# Mutating an antibody Fv against a PilZ domain protein

The target was a PilZ domain-containing protein from Betaproteobacteria, possibly a single domain of it. The site consisted mostly of strands and adjoining loops, where nonpolar side chains lay among charged ones.

Target: MVNYNKDIPAKMMALQLKDPTLLYNCYMPFLEHGGLFVPTEDVFSLGEDILLAVEIADYPKRFLPTKVVWINPARTSAHRPKGVGLAFSEHESCLQAKTLIEGELGPKLRSDRVTFTL

Starting Fv: VH: QVQLQQSGPRLVRPSQTLSLTCAISGDLSEDDIYIWSWIRQSPSRGLEWLGRTYFEDFPQNDYAVSVKSRITVNPDTSRNQFTLQLNSVTPEDTALYYCARIHWSKSESGYFVFDYWGQGTLVTVSS VL: QSALTQPASVSGSPGQSITISCTGTSSDVGRYRNVNWYQQHPDKAPKVLLYEVSKRASGVSSRFSGSKSGNTASLTISGLQAEDQADYHCSSATYNFLIVFGGGTKLTVL

Predicted starting complex, target first:
């Protein structure tokens, strides 16, 4: 049985999203404040806080307070990598990142093509 | 080896702006992330984290709620330094001020610990 | 008014064990493994002692140990020595990766 919440560390992760296809695949628009899937082999627990260093398109690097809300524990295919879904918080940097990502995606926000999460 | 060298005035009058500088020297890895903070210490409150900068050209800083309305932390990448500005000071801002670093390596999970500290600058706010 | 509560002072004799507490809330100490301890000798900057609750920084004696339960972290110094006389500070991450410190504890070795 896995014990949650006693030893959740604050961690940092990095994600580079200059590639528009990668940006589309990683973005999680269905979360309250938006979010990003981060492909990773690292092990996480739900509810873990992550400070995400992200590069979106050609914008300067941003540091986003996020929380693990989803885990894909095993790679099942090339388009469904192992990793974690990070929910954005109410922090100003997250609000700005959501705006930048959705601006870069534009019409792709309405696409029905599969992503790394849905 | 990293060194943090502080400079700035020791005496500031009430209502003025406290300004301090922290100069960074030593070897830093281009692949790693560094976070640069100001921390102060007083007998009544102990250590108090004030704010940080990520040393990026686009300013993204976080500040403690208690000082958020009065504080600015400014990186200066051309001089490899960062500054603290604290506006509208009162005697309660009298403290020993430190700059300090957090280091995160992509090869390991970050520790979120202040591994290097400046030498400290005692600032007195008094008429 | 520190965000984390530490006793103002503790004392012990050489060879004894002492424990310093650091009490926060479910939003900081109770939530994060990122709880650190710093040792500070007079007229010196703080120096990291323990990180992630219980991990010792390089060169730190195994006499120093850490733990936490609920919203309280603890630093234990066994085999107390004269050079352990110092101030001890705890810190924790909190909401949005802000950082909070305890008020500090002065350890006197008698």
């Amino acid at each position: 049985m896995v014990n949650y919440n006693k030893d959740i560390p604050a961690k940092m992760m990095a994600l580079q999203l200059k590639d528009p296809t990668l940006l589309y695949n990683c973005y999680m628009p269905f979360l309250e404040h938006g979010g990003l899937f981060v492909p990773t082999e690292d092990v996480f627990s739900l509810g873990e806080d992550i400070l995400l260093a992200v590069e979106i398109a050609d914008y300067p690097k941003r540091f986003l307070p996020t929380k693990v809300v989803w885990i894909n524990p095993a790679r099942t295919s090339a388009h469904r990598p192992k990793g974690v879904g990070l929910a954005f918080s109410e922090h100003e940097s997250c609000l700005q990142a959501k705006t930048l990502i959705e601006g870069e995606l534009g019409p792709k926000l309405r696409s029905d093509r599969v992503t790394f999460t849905l | 080896q990293v060194q943090l060298q502080q400079s700035g005035p020791r005496l500031v009058r009430p209502s003025q702006t406290l300004s301090l500088t922290c100069a960074i020297s030593g070897d830093l890895s281009e692949d790693d992330i560094y976070i640069w903070s100001w921390i102060r210490q007083s007998p009544s409150r102990g250590l108090e984290w004030l704010g940080r900068t990520y040393f990026e050209d686009f300013p993204q800083n976080d500040y403690a709620v208690s000082v958020k309305s009065r504080i600015t932390v400014n990186p200066d990448t051309s001089r490899n330094q960062f500054t603290l500005q604290l506006n509208s000071v009162t005697p309660e801002d009298t403290a020993l001020y430190y700059c300090a670093r957090i280091h995160w390596s992509k090869s390991e999970s970050g520790y979120f610990v202040f591994d290097y500290w400046g030498q400290g600058t005692l600032v007195t706010v008094s008429s | 008014q520190s965000a984390l509560t530490q006793p103002a002072s503790v004392s012990g004799s050489p060879g004894q064990s002492i424990t310093i507490s650091c009490t926060g809330t479910s939003s900081d100490v109770g939530r994060y493994r990122n709880v650190n301890w710093y040792q500070q000798h007079p007229d010196k900057a703080p120096k990291v002692l323990l990180y992630e609750v219980s991990k010792r920084a390089s060169g730190v004696s195994s006499r120093f140990s850490g733990s936490k339960s609920g919203n309280t972290a603890s630093l234990t110094i066994s085999g107390l020595q004269a050079e352990d006389q110092a101030d001890y500070h705890c810190s924790s991450a909190t909401y949005n990766f802000l950082i909070v410190f305890g008020g500090g504890t002065k350890l006197t070795v008698l």

All structures and effects on binding were computed, and none was checked by experiment. HC and LC mark the binder's heavy and light chains, and residues without either prefix belong to the target. Numbering is sequential along each chain.

## CDR-H2 and CDR-H1

Trial 1 made HC F58P in CDR-H2, where the phenylalanine had rested against P60 and R62. The mutation was predicted to stabilize the complex greatly, and this variant became the running best. Proline kept the P60 contact, and its backbone formed a hydrogen bond to R62. Its ring restricts backbone rotation, which may have held the loop in a shape suited to that bond.

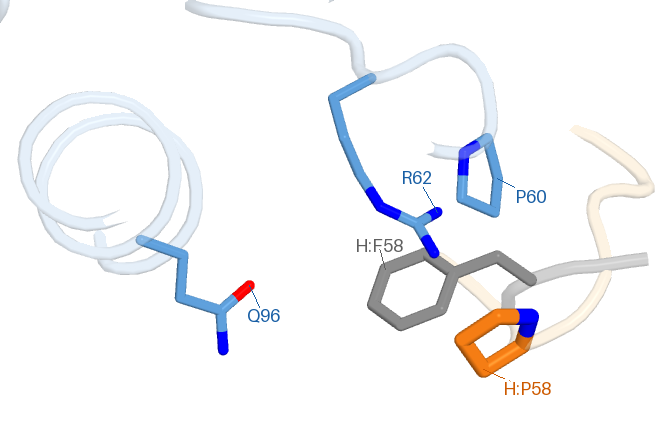
HC F58P, with the old side chain in gray, the new one in orange, and target P60, R62 and Q96 in blue. These views use one predicted model apiece and draw its polar contacts as dashes; the text goes by what most predictions agree on, which may be fewer bonds.

Trial 2, HC P58W, put a large aromatic in place of that proline beside P60 and R62. The modelled interface deteriorated sharply, so proline stayed. Tryptophan touched both residues, but the backbone hydrogen bond disappeared and the pose shifted. Loop geometry seemed to matter more here than side-chain surface.

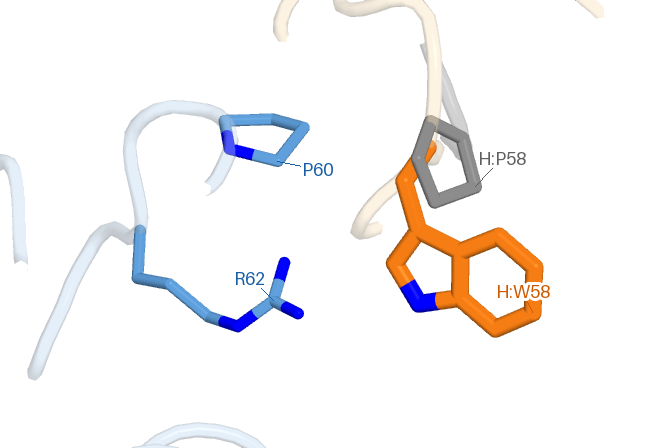
HC P58W beside target P60 and R62.

In trial 3, HC D57G removed the neighboring aspartate, which only grazed P60 and R62. This variant was expected to be a weaker binder and was dropped. Glycine made little contact itself, while HC P58 lost its P60 contact and its bond to R62. The added flexibility probably loosened the loop.

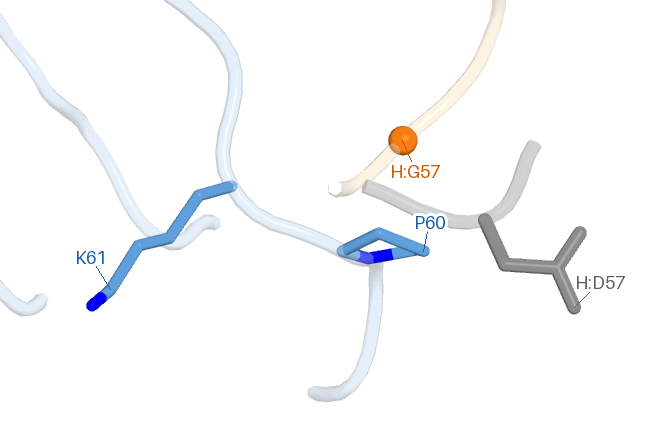
HC D57G near target P60 and K61.

Trial 4 replaced the same lightly engaged aspartate through HC D57T. Predicted stability was essentially unchanged, and aspartate was retained. Threonine likewise just brushed P60 and R62. Together with the glycine result, this suggested that the charge was dispensable but some backbone restraint was useful.

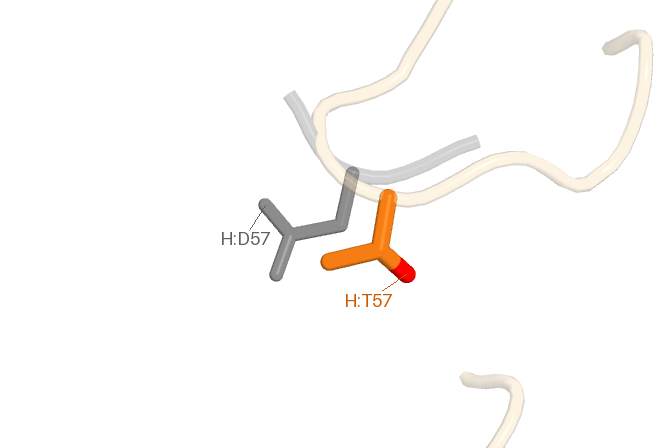
HC D57T, with no target residue near enough to be drawn.

Trial 5, HC I33V, shortened a CDR-H1 residue lying against M12 and F63. The modelled interface neither improved nor deteriorated appreciably, so the running best kept isoleucine. Valine reached the same partners, apparently supplying enough nonpolar surface despite being a carbon smaller.

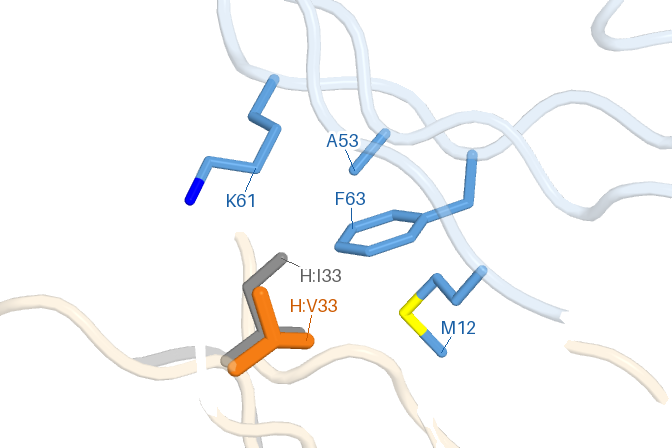
HC I33V among target M12, A53, K61 and F63.

Back in CDR-H2, trial 6 made HC Q60S. The glutamine had leaned on F63 and hydrogen-bonded to its backbone. A much weaker binder was predicted, and the mutation was discarded. Serine scarcely reached F63 or S93, and the bond from HC P58 to R62 vanished too. Although also polar, serine was probably too short to reach the strand's backbone.

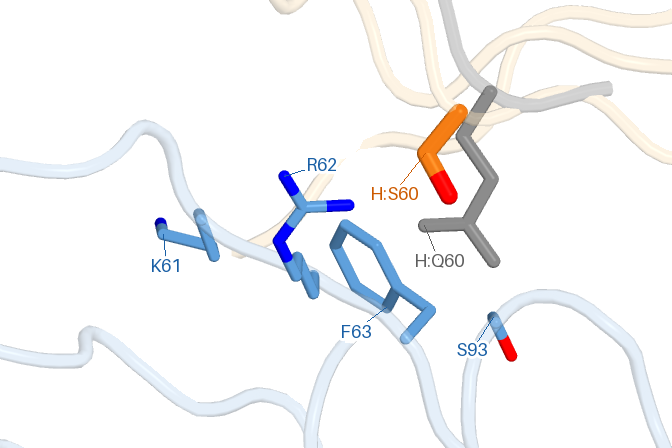
HC Q60S with target K61, R62, F63 and S93.

## CDR-H3 and CDR-L3

Trial 7 tested HC W104Y in CDR-H3, where tryptophan covered M12 and A14. The change was predicted to destabilize the complex and was not kept. Tyrosine touched M12 and hydrogen-bonded to its backbone, but the A14 contact was lost, as was the bond from HC P58 to R62. The new bond may not have repaid the cost of taking a hydroxyl out of water in this nonpolar spot.

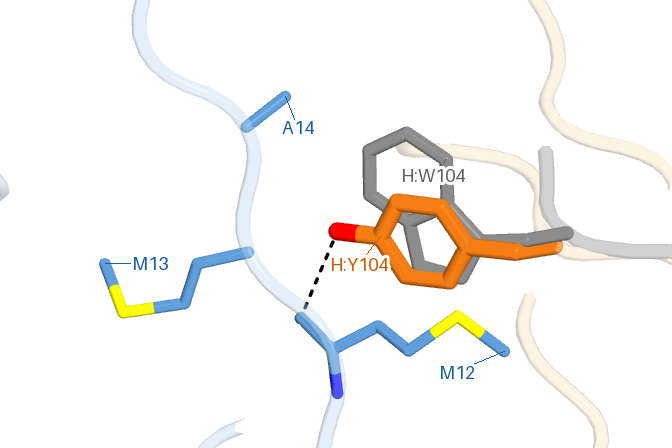
HC W104Y against target M12, M13 and A14.

Trial 8, LC N96Y, enlarged a CDR-L3 residue that had only skimmed P65 and H91. The modelled interface improved, and the mutation joined HC F58P in the running best. Tyrosine settled against P65, S89 and H91, although LC Y32 lost contact with A10. The ring likely filled space that asparagine left open, offering a flat face to the target's proline and histidine.

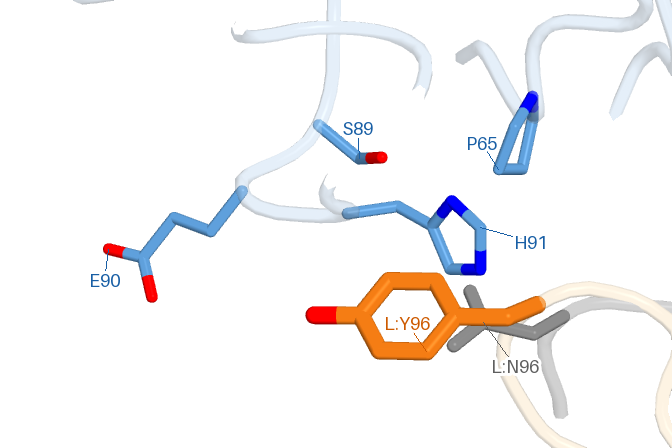
LC N96Y beside target P65, S89, E90 and H91.

Trial 9 made HC W104F on that background, where the tryptophan lay against M12 alone. The variant was expected to be a stronger binder and became the running best. Phenylalanine contacted M12 and M13. Elsewhere, HC I102 reached M12, HC I33 met K61 and HC E56 formed a salt bridge with K61, while HC P58 left P60. A compact, wholly nonpolar ring seemed to suit the methionines better than either tryptophan or tyrosine.

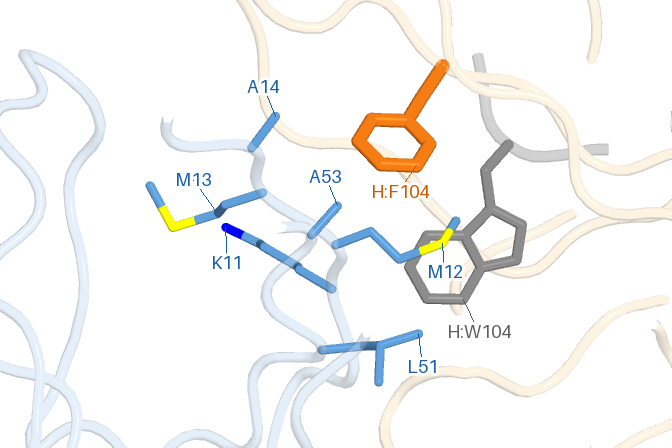
HC W104F with target K11, M12, M13, A14, L51 and A53.

Trial 10, LC F97V, trimmed a CDR-L3 ring nestled among A10, D49, I50, L51 and P65. The modelled interface deteriorated, so phenylalanine remained. Valine held on to A10 only, and the salt bridge from HC E56 to K61 was lost. Hydrophobicity alone was apparently insufficient without the reach to span these strands.

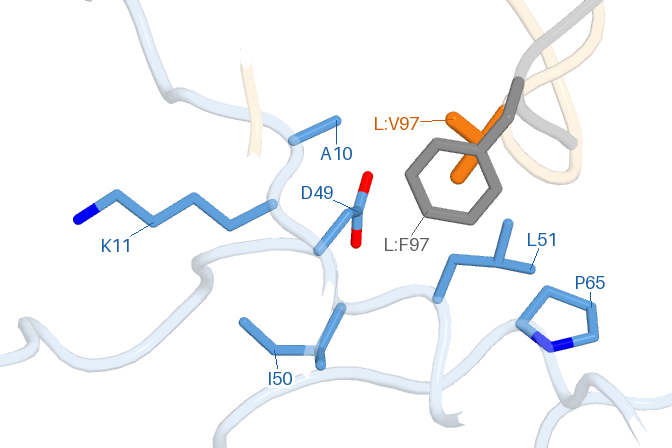
LC F97V amid target A10, K11, D49, I50, L51 and P65.

In trial 11, LC T94R added a positive charge where threonine had no lasting contact with the target. It was predicted to destabilize the complex and was set aside. Arginine found no regular partner either, while HC Y54 lost L51 and HC E56 lost its salt bridge. Local contacts did not explain the result, though an indirect effect on loop shape was possible.

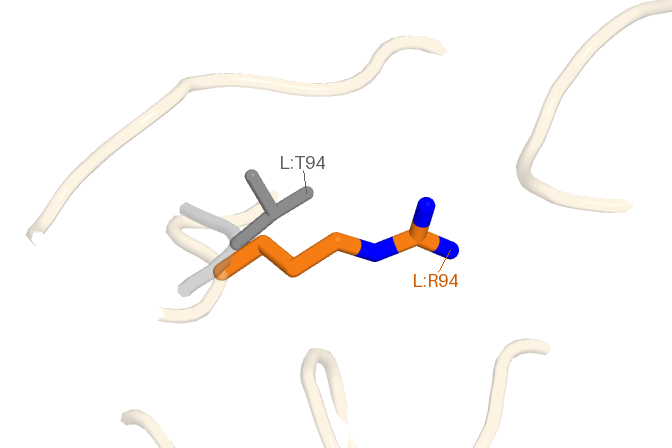
LC T94R, with no target residue within drawing distance.

Trial 12 made HC S109E in CDR-H3, replacing a serine that hydrogen-bonded to D42. Expected binding stayed about level, and the running best kept serine. Glutamate gave up that bond and only brushed K11, while LC R31 gained a hydrogen bond to the G47 backbone. The D42 bond may have contributed little, or changes elsewhere may have offset its loss.

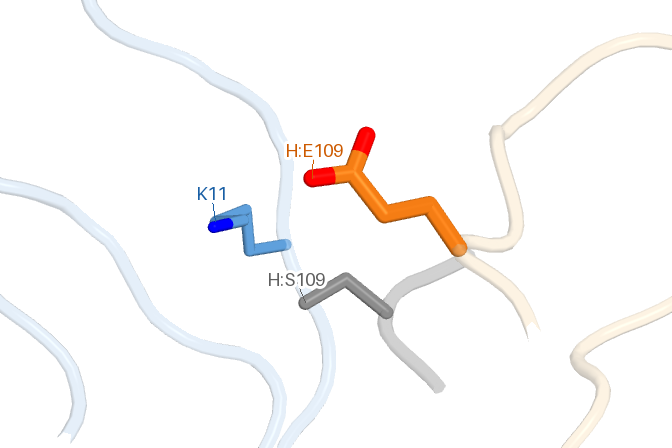
HC S109E near target K11, with the old binder overlaid on the new pose.

## CDR-H1 and the light-chain loops

Trial 13, HC I33D, placed an acid where isoleucine now touched K61 and F63. The result was expected to be a weaker binder, so isoleucine stayed. Aspartate contacted M12 and F63 and formed a salt bridge with K61, but the pose shifted, HC E56 lost its own bridge to K61, and HC Y54 left L51. One ion pair had simply replaced another, probably at the cost of putting charge against a surface that suited isoleucine or valine.

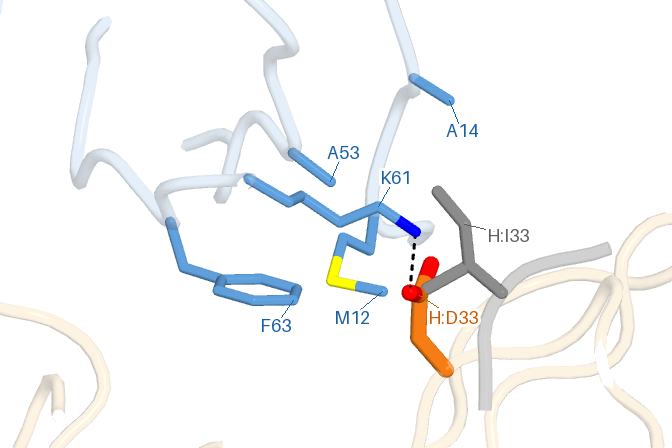
HC I33D among target M12, A14, A53, K61 and F63.

Trial 14 made LC F97R, exchanging the ring that met A10, D49, I50, L51 and P65 for a long, charged side chain. The mutation was predicted to destabilize the complex severely and was rejected. No reliable binding arrangement emerged, so arginine's contacts could not be assigned. Despite the nearby D49, burying a charge in this largely nonpolar patch was presumably costly.

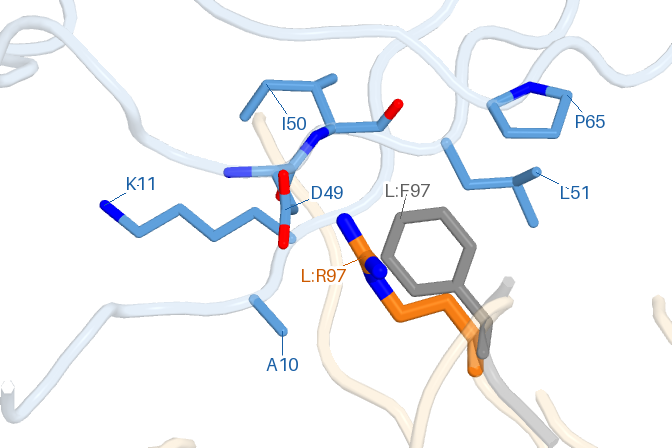
LC F97R with target A10, K11, D49, I50, L51 and P65.

Trial 15 tested LC R31F in CDR-L1. The arginine had touched I8, shared a backbone hydrogen bond with it and formed a salt bridge with D49, while sitting near the like-charged K67. The modelled interface deteriorated markedly, and arginine was retained. Phenylalanine preserved the I8 interactions and added Y4, but the D49 bridge disappeared, along with the bond from HC P58 to R62. The ion pair was likely worth more than the extra packing and any relief from K67 repulsion.

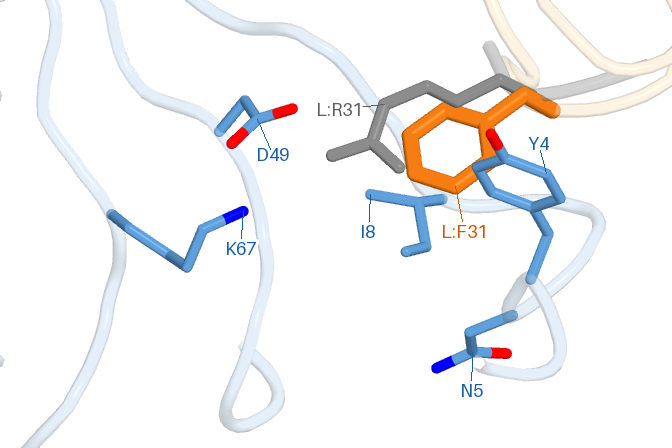
LC R31F beside target Y4, N5, I8, D49 and K67.

## The whole interface

The best design overall carried HC F58P, HC W104F and LC N96Y. It was expected to be a much stronger binder than the start, and its interface was modelled with confidence.

Final Fv: VH: QVQLQQSGPRLVRPSQTLSLTCAISGDLSEDDIYIWSWIRQSPSRGLEWLGRTYFEDPPQNDYAVSVKSRITVNPDTSRNQFTLQLNSVTPEDTALYYCARIHFSKSESGYFVFDYWGQGTLVTVSS VL: QSALTQPASVSGSPGQSITISCTGTSSDVGRYRNVNWYQQHPDKAPKVLLYEVSKRASGVSSRFSGSKSGNTASLTISGLQAEDQADYHCSSATYYFLIVFGGGTKLTVL

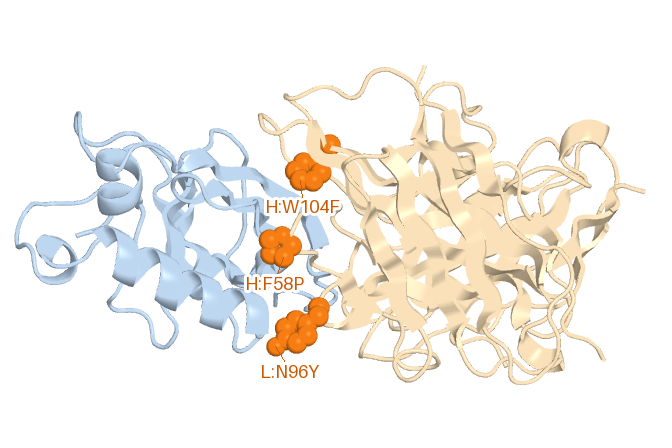
The final complex, with the target in pale blue, the binder in pale orange, and side chains that differ from the start as orange spheres.

The predictions favored aromatic rings matched to the target's nonpolar patches: phenylalanine at HC 104 against M12 and M13, phenylalanine at LC 97 across A10, L51 and P65, and tyrosine at LC 96 beside P65 and H91. At HC 33, either isoleucine or valine suited F63.

Around those patches, they favored well-placed polar contacts: proline at HC 58 with its backbone bonded to R62, a glutamine at HC 60 long enough to reach the F63 backbone, and arginine at LC 31 paired with D49. HC 57 tolerated threonine, and HC 109 tolerated glutamate.

The models argued against aromatic bulk at HC 58, glycine at HC 57, tyrosine at HC 104 and shorter side chains at HC 60 or LC 97. They also disfavored aspartate at HC 33, arginine at LC 94 or LC 97, and trading the LC R31 salt bridge for hydrophobic contact.